The starting design was an antibody Fv set against the RhuM protein from Bacteroidales, with its CDR-H3 loop lying along a strand of the target. All structures and binding effects described here were computed, and none is an experimental finding.

Target sequence: MKRGIIIIENKTVSVTGNEVWMTATEIAGLFHAGVPAVNAAIKAVRKSDVLNDYEVCRYMRLENGLHADVYALEIIIPIAFRLNTYCTHVFRRWWKTEKYGRKL

Starting design: VH: EVKLVESGGDLVKPGGSLKLSCAASGFTFSSYEMSWVRQTPDKRLEWVATIDQYEDSTYYPDSVKGRFTISRDNAKNTLYLQMSSLKSEDTAMYYCARGSYRDASIMAYWGQGTTVTVSS VL: DIELTQSPSSLTVTAGEKVTMSCKSSQSLLNSENGRLFVTWYQQKPGQPPKLLIYWASNRYSGVPDRFTGSGSGRDFTLTISSVQAEDLAVYYCQNTLGLPYTFGAGTKLELK

In silico complex, binder last:
């Protein structure tokens, strides 16, 4: 239904909605980083990875009725490893625990 | 294969009402923004309505706002256009169009259309 | 509303000729945030619905032959067919996809001698 948004509150990481699709501005808010730093990280991840842009990037309508570029979790995760903030540290710990503790 | 099939076009008197349907198949209907676009007898194209994938937000040009209602039933893979207070200017071929996955603003697939004629 | 002016309204050419047609917008179709030009071109053959041809000014949609080239900047866009084939007989429309309302040009009709 609604696109998924990752939120960090009091060291807890949660996802609202369904499939994660976040704008650069929303990723900047998530990690408490500048939008320019997030945009640079997005560009670097897309350049240095074999990700299929078709699968991980969309230009879709947001809740405000305007279209915007949005990025999948496959882009957001590497950004958390490229930026150094308190929130990226919290996110990286959560992601490691999710990977190791998650039943497959 | 993506398939869009419009139906419900008819001859209607001015002031009348008509409901168009578009049956969708070959894709996950609930993942896509859907639109109606009409082609008037002079072959001009006019965007008529758009609805988001969530059955939530609808958009119209001033020419039809308040008279037309786009809706969708994601369980039935069907798009609708409820038209009321029809005018002779509404005479057109009405196409159902699907947005692109990569860019929702791009109408990547079109149906064959259904004809609406508004005449006394 | 963004107005799109297409010229010429019609063209008559022989097979194998190069064709260029114009779409001029009343406002820039550049999205400054992502650098993309939001003009879309459609081909409509007689008795058929419009078919997506070019998106983001210059990107050919899947299955579109290499002879079709879109280009332009800001407010001025062109569609070029490098060597016209018989099956290219159609009306070509440009569309604003930058913002609502999504407006179309009046079309350029391509005919063969």
């Amino acid at each position: 239904m609604k696109r998924g948004i990752i939120i960090i509150e009091n060291k807890t990481v949660s996802v609202t909605g369904n499939e994660v699709w976040m704008t650069a501005t929303e990723i900047a808010g998530l990690f408490h980083a500048g939008v320019p730093a997030v945009n640079a990280a997005i560009k670097a991840v897309r350049k240095s990875d074999v990700l299929n842009d078709y699968e991980v990037c969309r230009y879709m309508r947001l809740e405000n009725g305007l279209h915007a570029d949005v990025y999948a979790l496959e882009i957001i995760i590497p950004i958390a490893f490229r930026l150094n903030t308190y929130c990226t540290h919290v996110f990286r710990r959560w992601w490691k625990t999710e990977k190791y503790g998650r039943k497959l | 294969e993506v398939k869009l099939v419009e139906s419900g076009g008819d001859l209607v008197k001015p002031g009348g009402s008509l409901k168009l349907s578009c049956a969708a198949s070959g894709f996950t209907f609930s993942s896509y923004e859907m639109s109606w676009v009409r082609q008037t007898p002079d072959k001009r194209l006019e965007w008529v309505a758009t609805i988001d994938q969530y059955e939530d937000s609808t958009y119209y040009p001033d020419s039809v706002k308040g008279r037309f209602t786009i809706s969708r039933d994601n369980a039935k893979n069907t798009l609708y256009l409820q038209m009321s207070s029809l005018k002779s200017e509404d005479t057109a071929m009405y196409y159902c169009a699907r947005g692109s996955y990569r860019d929702a603003s791009i109408m990547a697939y079109w149906g064959q259309g259904t004809t609406v004629t508004v005449s006394s | 509303d963004i107005e799109l002016t297409q010229s010429p309204s019609s063209l008559t050419v022989t097979a194998g000729e190069k064709v260029t047609m114009s779409c001029k917008s009343s406002q820039s179709l550049l999205n400054s945030e992502n650098g993309r030009l939001f003009v879309t071109w459609y081909q409509q053959k007689p008795g058929q619905p419009p078919k997506l041809l070019i998106y983001w000014a210059s990107n050919r949609y899947s299955g579109v032959p290499d002879r079709f080239t879109g280009s332009g900047s800001g407010r001025d866009f062109t569609l070029t067919i490098s060597s016209v084939q018989a099956e290219d007989l159609a009306v070509y429309y440009c569309q604003n996809t930058l913002g609502l309302p999504y407006t179309f040009g009046a079309g350029t009709k391509l005919e063969l001698k």

Residues are numbered sequentially along each chain, and the antibody's are marked VH or VL. The backbones of VH Arg102 and VH Ala104 hydrogen-bonded to that of target Tyr59, while VH Asp103 and VL Phe38 packed against the same tyrosine. Target Arg61 made a salt bridge with VH Glu33 and a hydrogen bond with VL Tyr102. CDR-L1 held target Asp69, and CDR-H2 reached the target's N-terminus.

## Variant 1: CDR-H2 and CDR-L1

Our model estimated that mutating VH Tyr54 to Asn, VL Asn34 to His and VL Arg36 to Gln greatly diminished binding. The tyrosine had rested on target Met1 and bonded to its backbone, and both VL residues had engaged target Asp69. The variant could not be placed reliably. Losing the arginine's salt bridge may have mattered, but no mutation was tested alone.

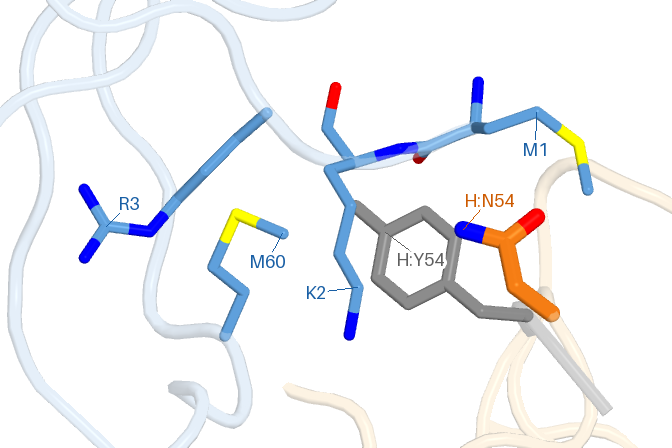
VH Tyr54 to Asn, laid onto the earlier pose, with the old side chain gray, the new one orange and target Met1, Lys2, Arg3 and Met60 blue. Only one of the repeated predictions is pictured each time, with dashes for its possible hydrogen bonds; the text goes by what most predictions agree on, which may be fewer bonds.

## Variant 2: VH Ser31

Carrying VH Ser31 to Gly, the binder was predicted to bind about as well as the starting design. Serine had only grazed target Arg58, whereas glycine hydrogen-bonded to it through the backbone. That brought no clear benefit, and serine stayed.

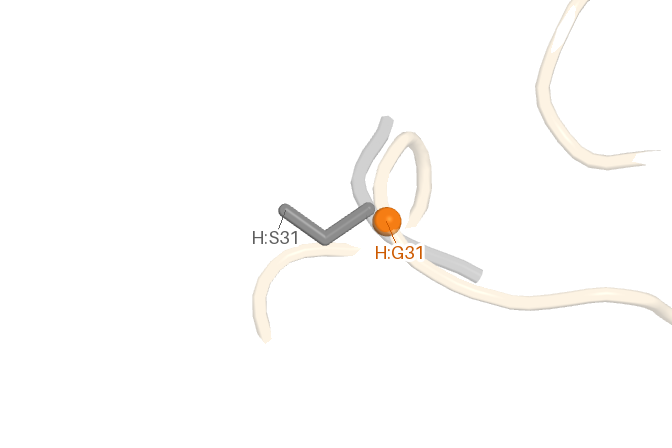
VH Ser31 to Gly, with no target residue near enough to draw.

## Variant 3: VH Arg102

With VH Arg102 to Leu, predicted binding weakened sharply. Besides its backbone pairing, the arginine had packed against target Tyr54 and Cys57, close to the like charge of target Arg46. Removing that repulsion might have helped, but no convincing complex emerged, so the cause of the loss remained unclear.

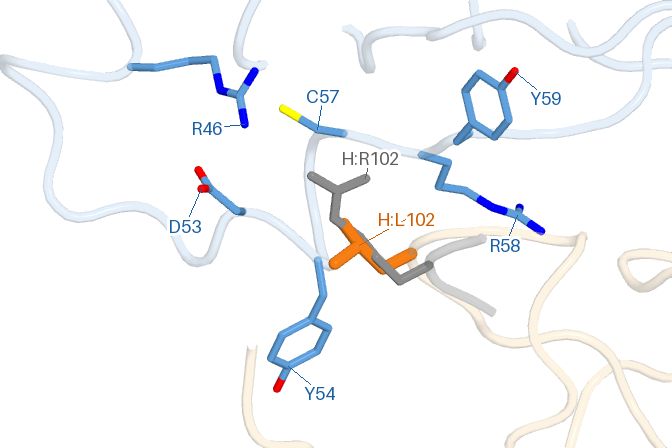
VH Arg102 to Leu beside target Arg46, Tyr54, Cys57 and Tyr59.

## Variant 4: VH Ala104

Modelled affinity after mutating VH Ala104 to Trp was reduced. The alanine had sat backbone to backbone with target Tyr59, and the variant's placement was uncertain. An indole was probably too bulky for so close an approach.

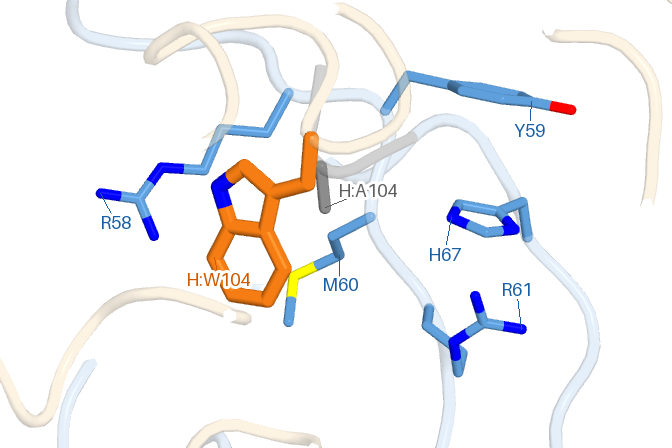
VH Ala104 to Trp with target Tyr59, Met60, Arg61 and His67.

## Variant 5: CDR-H3

With VH Arg102 to Glu, VH Asp103 to Met and VH Ser105 to Trp, the binder was predicted to grip the target far less well. All three original residues had lain along target Tyr59, the serine only brushing it. No dependable pose was found, perhaps because so much change disturbed the loop's fit against the strand.

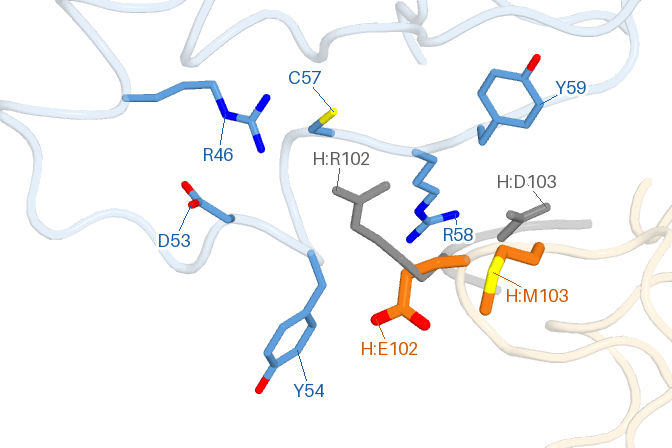
VH Arg102 to Glu and VH Asp103 to Met near target Arg46, Tyr54 and Tyr59.

## Variant 6: CDR-H1 and CDR-H3

Predicted affinity for the variant combining VH Glu33 to Asp, VH Tyr101 to Gly and VH Ser105 to Asp fell steeply. Its contacts could not be established. The shorter aspartate may have struggled to reach target Arg61, and glycine removed the ring that had lain against target Tyr54 and Arg58. The starting design remained the best so far.

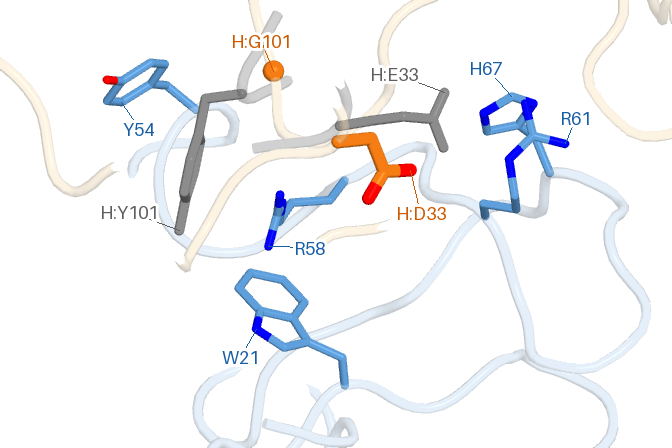
VH Tyr101 to Gly and VH Glu33 to Asp, laid onto the earlier pose, with target Tyr54, Arg58, Arg61 and His67.

## Variant 7: VH Ala104

Our model estimated that VH Ala104 to Ser boosted binding. Serine kept the backbone bond to target Tyr59 and added a hydrogen bond to target His67, which VH Glu33 gave up. Unlike tryptophan, a small hydroxyl apparently fitted here and found a polar partner. This became the best design so far.

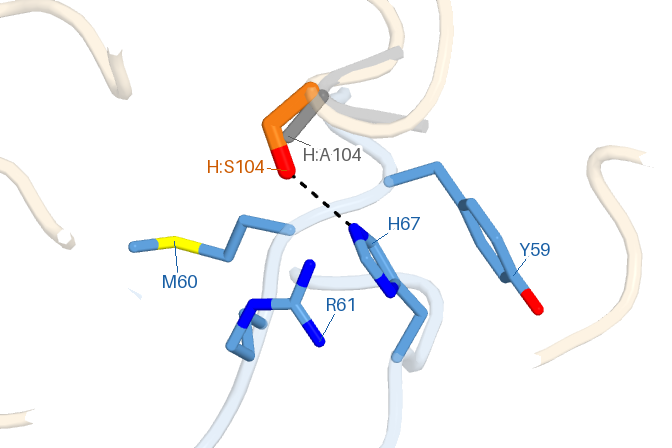
VH Ala104 to Ser with target Tyr59, Met60, Arg61 and His67.

## Variant 8: CDR-H2 and CDR-H3

Carrying VH Tyr54 to Arg, VH Glu55 to Tyr and VH Arg102 to Leu, the binder improved in predicted binding over the best design so far. VH Tyr54 had been lying against target Met1 and Lys2. Its replacement bonded to the backbone of target Met1 and packed against that residue and Met60, despite the nearby charge of target Arg58. VH Tyr55 settled on target Leu62 and Glu63, where glutamate had made no lasting contact.

VH Leu102 kept the contacts with target Tyr54 and Tyr59 without the repulsion from Arg46, although VH Ser104 lost its backbone bond. The same leucine had fared badly in variant 3, so its effect seemed to depend on the surrounding sequence. All three mutations were carried forward.

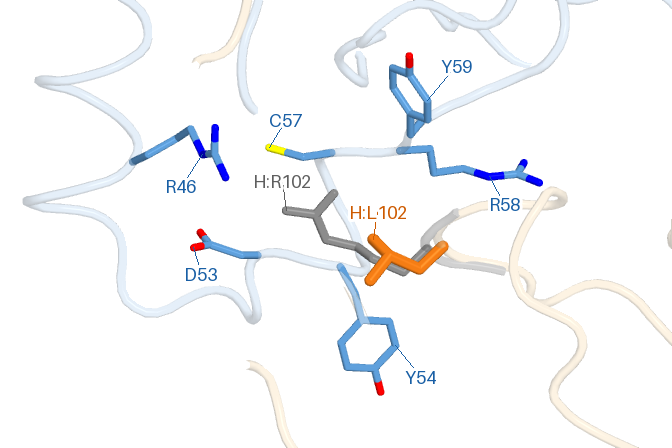
VH Arg102 to Leu with target Arg46, Tyr54, Cys57 and Tyr59.

## Variant 9: VL Phe38

With VL Phe38 to Leu, computed binding weakened. Both side chains packed against target Tyr59, and the VH loops even gained contacts, so the contacts did not explain the loss. Phenylalanine stayed.

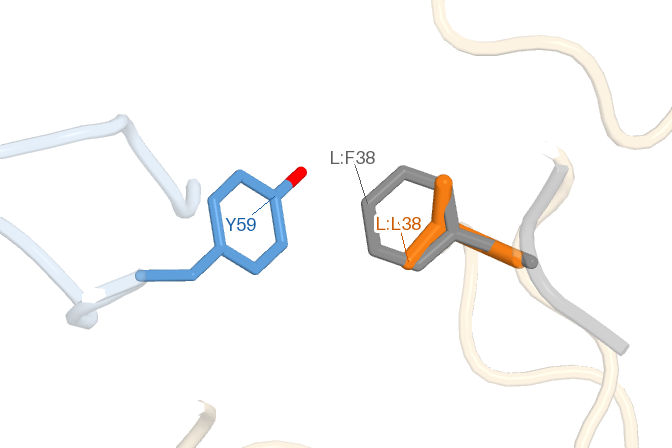
VL Phe38 to Leu beside target Tyr59.

## Variant 10: VH Tyr101

Expected affinity after mutating VH Tyr101 to Arg was essentially unchanged. Arginine still lay against target Arg58, but lost the backbone hydrogen bond to it and brought a like charge close. VH Ser104 regained its bond to target Tyr59, possibly compensating. The tyrosine was retained.

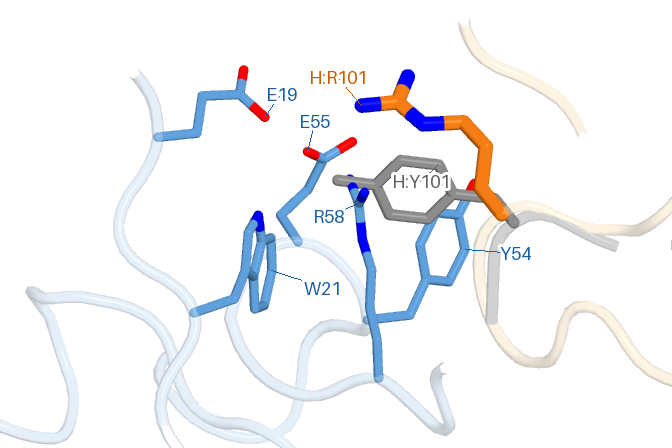
VH Tyr101 to Arg with target Trp21, Tyr54 and Arg58.

## Variant 11: VL Tyr102

With VL Tyr102 to Arg, the binder's modelled grip was much worse. A hydrogen bond to target Arg61 gave way to a positive charge beside it, making repulsion the likely cause. VH Arg54 also lost its bond to target Met1, and the mutation was dropped.

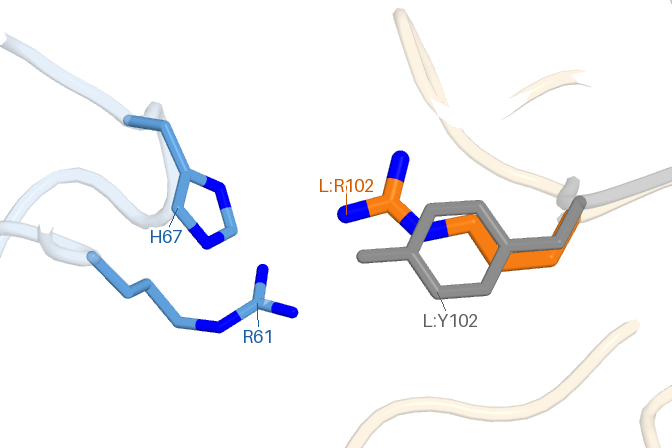
VL Tyr102 to Arg beside target Arg61 and His67.

## Variant 12: VH Tyr55

Predicted affinity for the VH Tyr55 to Phe variant went down. Tyrosine had rested on target Leu62 and Glu63, whereas phenylalanine made no persistent contact, and VH Arg54 came away from target Met60. The hydroxyl may have helped seat the loop, and tyrosine stayed.

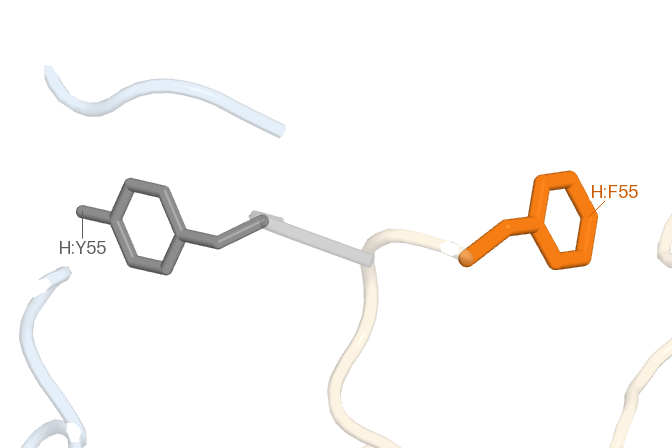
VH Tyr55 to Phe, with the old binder laid onto the new pose and no target residue near enough to draw.

## Variant 13: CDR-H2 and CDR-L1

Our model estimated that VH Arg54 to Trp, VL Asn34 to Val and VL Phe38 to Leu together strengthened binding. Tryptophan gave up target Met1 but spread across target Lys2, Arg3, Trp21 and Met60. A broad, uncharged ring plausibly suited this partly hydrophobic, partly basic patch better than arginine had.

VL Val34 traded the hydrogen bond to target Asp69 for packing against target Tyr59, which VL Leu38 also touched. VH Ser104 recovered its backbone pairing and met target Met60, and the backbone of VH Ser105 bonded to target His67. No single mutation could be credited, and the leucine had been unfavourable alone. All three passed into the best design so far.

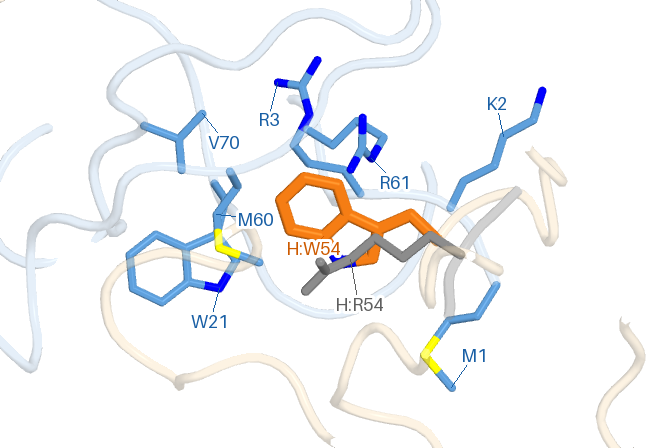
VH Arg54 to Trp among target Lys2, Arg3, Trp21 and Met60.

## Variant 14: CDR-H3, CDR-L1 and CDR-L3

Carrying VH Tyr101 to Asn, VL Asn31 to Met and VL Leu100 to Ile, the binder was severely impaired in predicted binding relative to the best design so far. VH Tyr101 had packed against target Arg58, VL Asn31 had hydrogen-bonded to target Tyr59, and VL Leu100 had scarcely reached target Arg61. Losing the ring or the amide could have been costly, but there was no trustworthy pose to check.

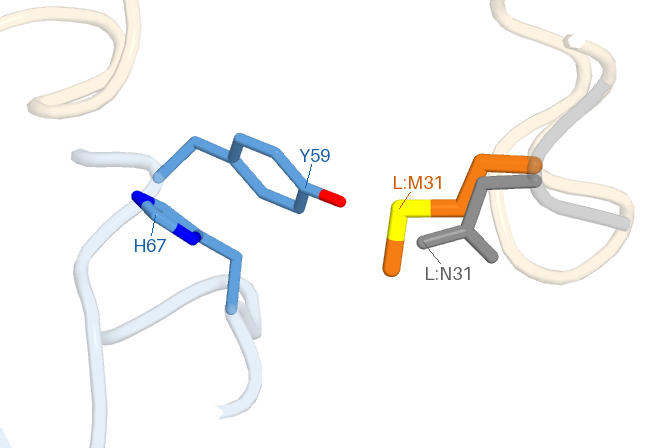
VL Asn31 to Met, laid onto the earlier pose, near target Tyr59 and His67.

## Variant 15: CDR-H2 and CDR-H3

With VH Trp54 to Tyr, VH Tyr101 to Arg and VH Ser104 to Ala, computed binding weakened greatly. The variant had no well-defined position on the target. The arginine had been neutral in an earlier background, which cast suspicion on losing the indole at the target's N-terminal patch and the hydroxyl at target His67. None of these mutations was kept.

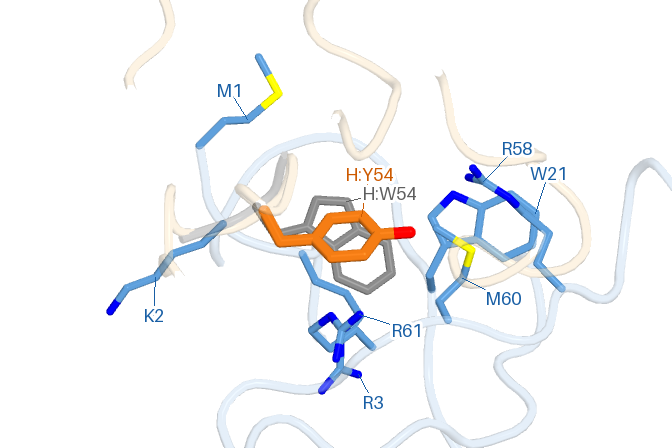
VH Trp54 to Tyr, laid onto the earlier pose, with target Lys2, Arg3, Trp21 and Met60.

## Variant 16: VH Glu33

Modelled affinity after mutating VH Glu33 to Tyr was heavily reduced. Glutamate had formed the salt bridge to target Arg61, which a bulky, neutral ring could not supply. That was the probable cause, although the new complex was too uncertain to inspect. Glutamate stayed.

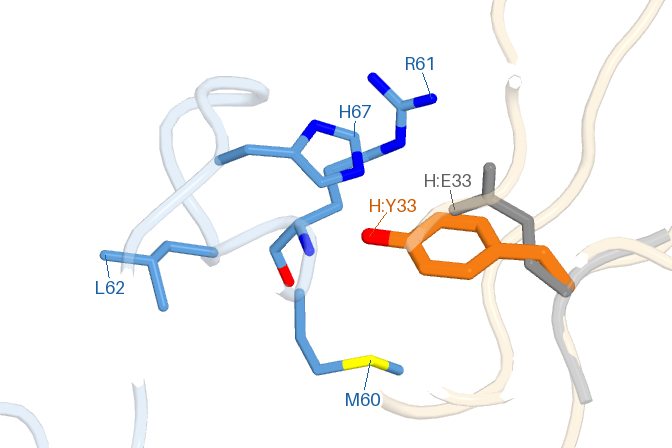
VH Glu33 to Tyr, laid onto the earlier pose, near target Arg61 and His67.

## Variant 17: VH Ser57

With VH Ser57 to Asn, the binder was predicted to grip the target better. Serine had made no stable contact, whereas asparagine hydrogen-bonded to the backbone of target Glu63, presumably because its amide reached further. The mutation was kept.

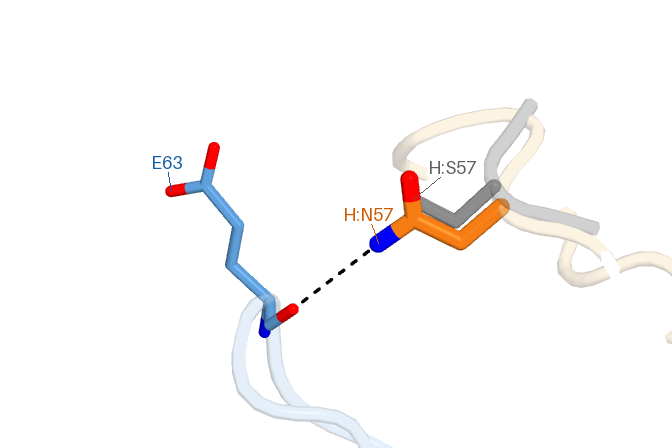
VH Ser57 to Asn beside target Glu63.

## The best design and what the target favoured

Variant 17 was the best design overall, with a confidently modelled interface and far better predicted binding than the start. Its new residues were Trp54, Tyr55, Asn57, Leu102 and Ser104 in VH, and Val34 and Leu38 in VL.

Final design: VH: EVKLVESGGDLVKPGGSLKLSCAASGFTFSSYEMSWVRQTPDKRLEWVATIDQWYDNTYYPDSVKGRFTISRDNAKNTLYLQMSSLKSEDTAMYYCARGSYLDSSIMAYWGQGTTVTVSS VL: DIELTQSPSSLTVTAGEKVTMSCKSSQSLLNSEVGRLLVTWYQQKPGQPPKLLIYWASNRYSGVPDRFTGSGSGRDFTLTISSVQAEDLAVYYCQNTLGLPYTFGAGTKLELK

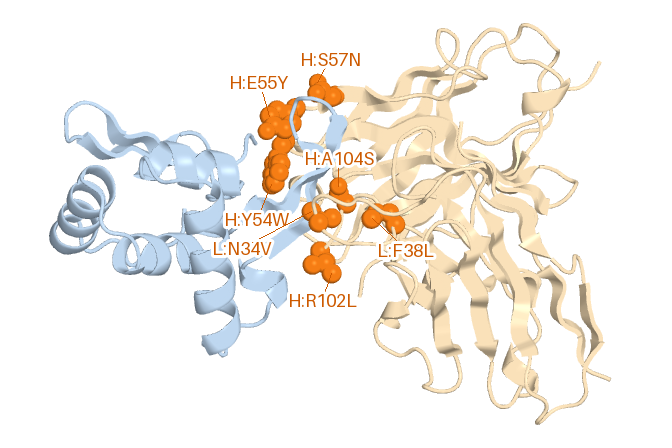
The whole final complex, with the target pale blue, the binder pale orange and side chains that differ from the start as orange spheres.

The predictions favoured a binder built around target Tyr59 and Arg61. VH Leu102 and VH Ser104 paired with the tyrosine's backbone, while VH Asp103 and CDR-L1 surrounded the residue. VH position 104 did best with a small hydroxyl able to reach target His67. Target Arg61 was best served by an acid at VH 33 and a neutral hydrogen-bonding partner at VL 102, and VL Arg36 remained paired with target Asp69. In CDR-H2, the preferred combination was a broad aromatic at VH 54, a tyrosine at VH 55 that in the end also hydrogen-bonded to target Arg3, and an amide at VH 57.

The predictions argued against a positive charge beside target Arg61, loss of its acidic partner, bulk at VH 104 and removal of the hydroxyl at VH 55. Leucine at VH 102 or VL 38 was unfavourable alone and appeared in improved designs only alongside other mutations, so neither should be assumed to help in another background.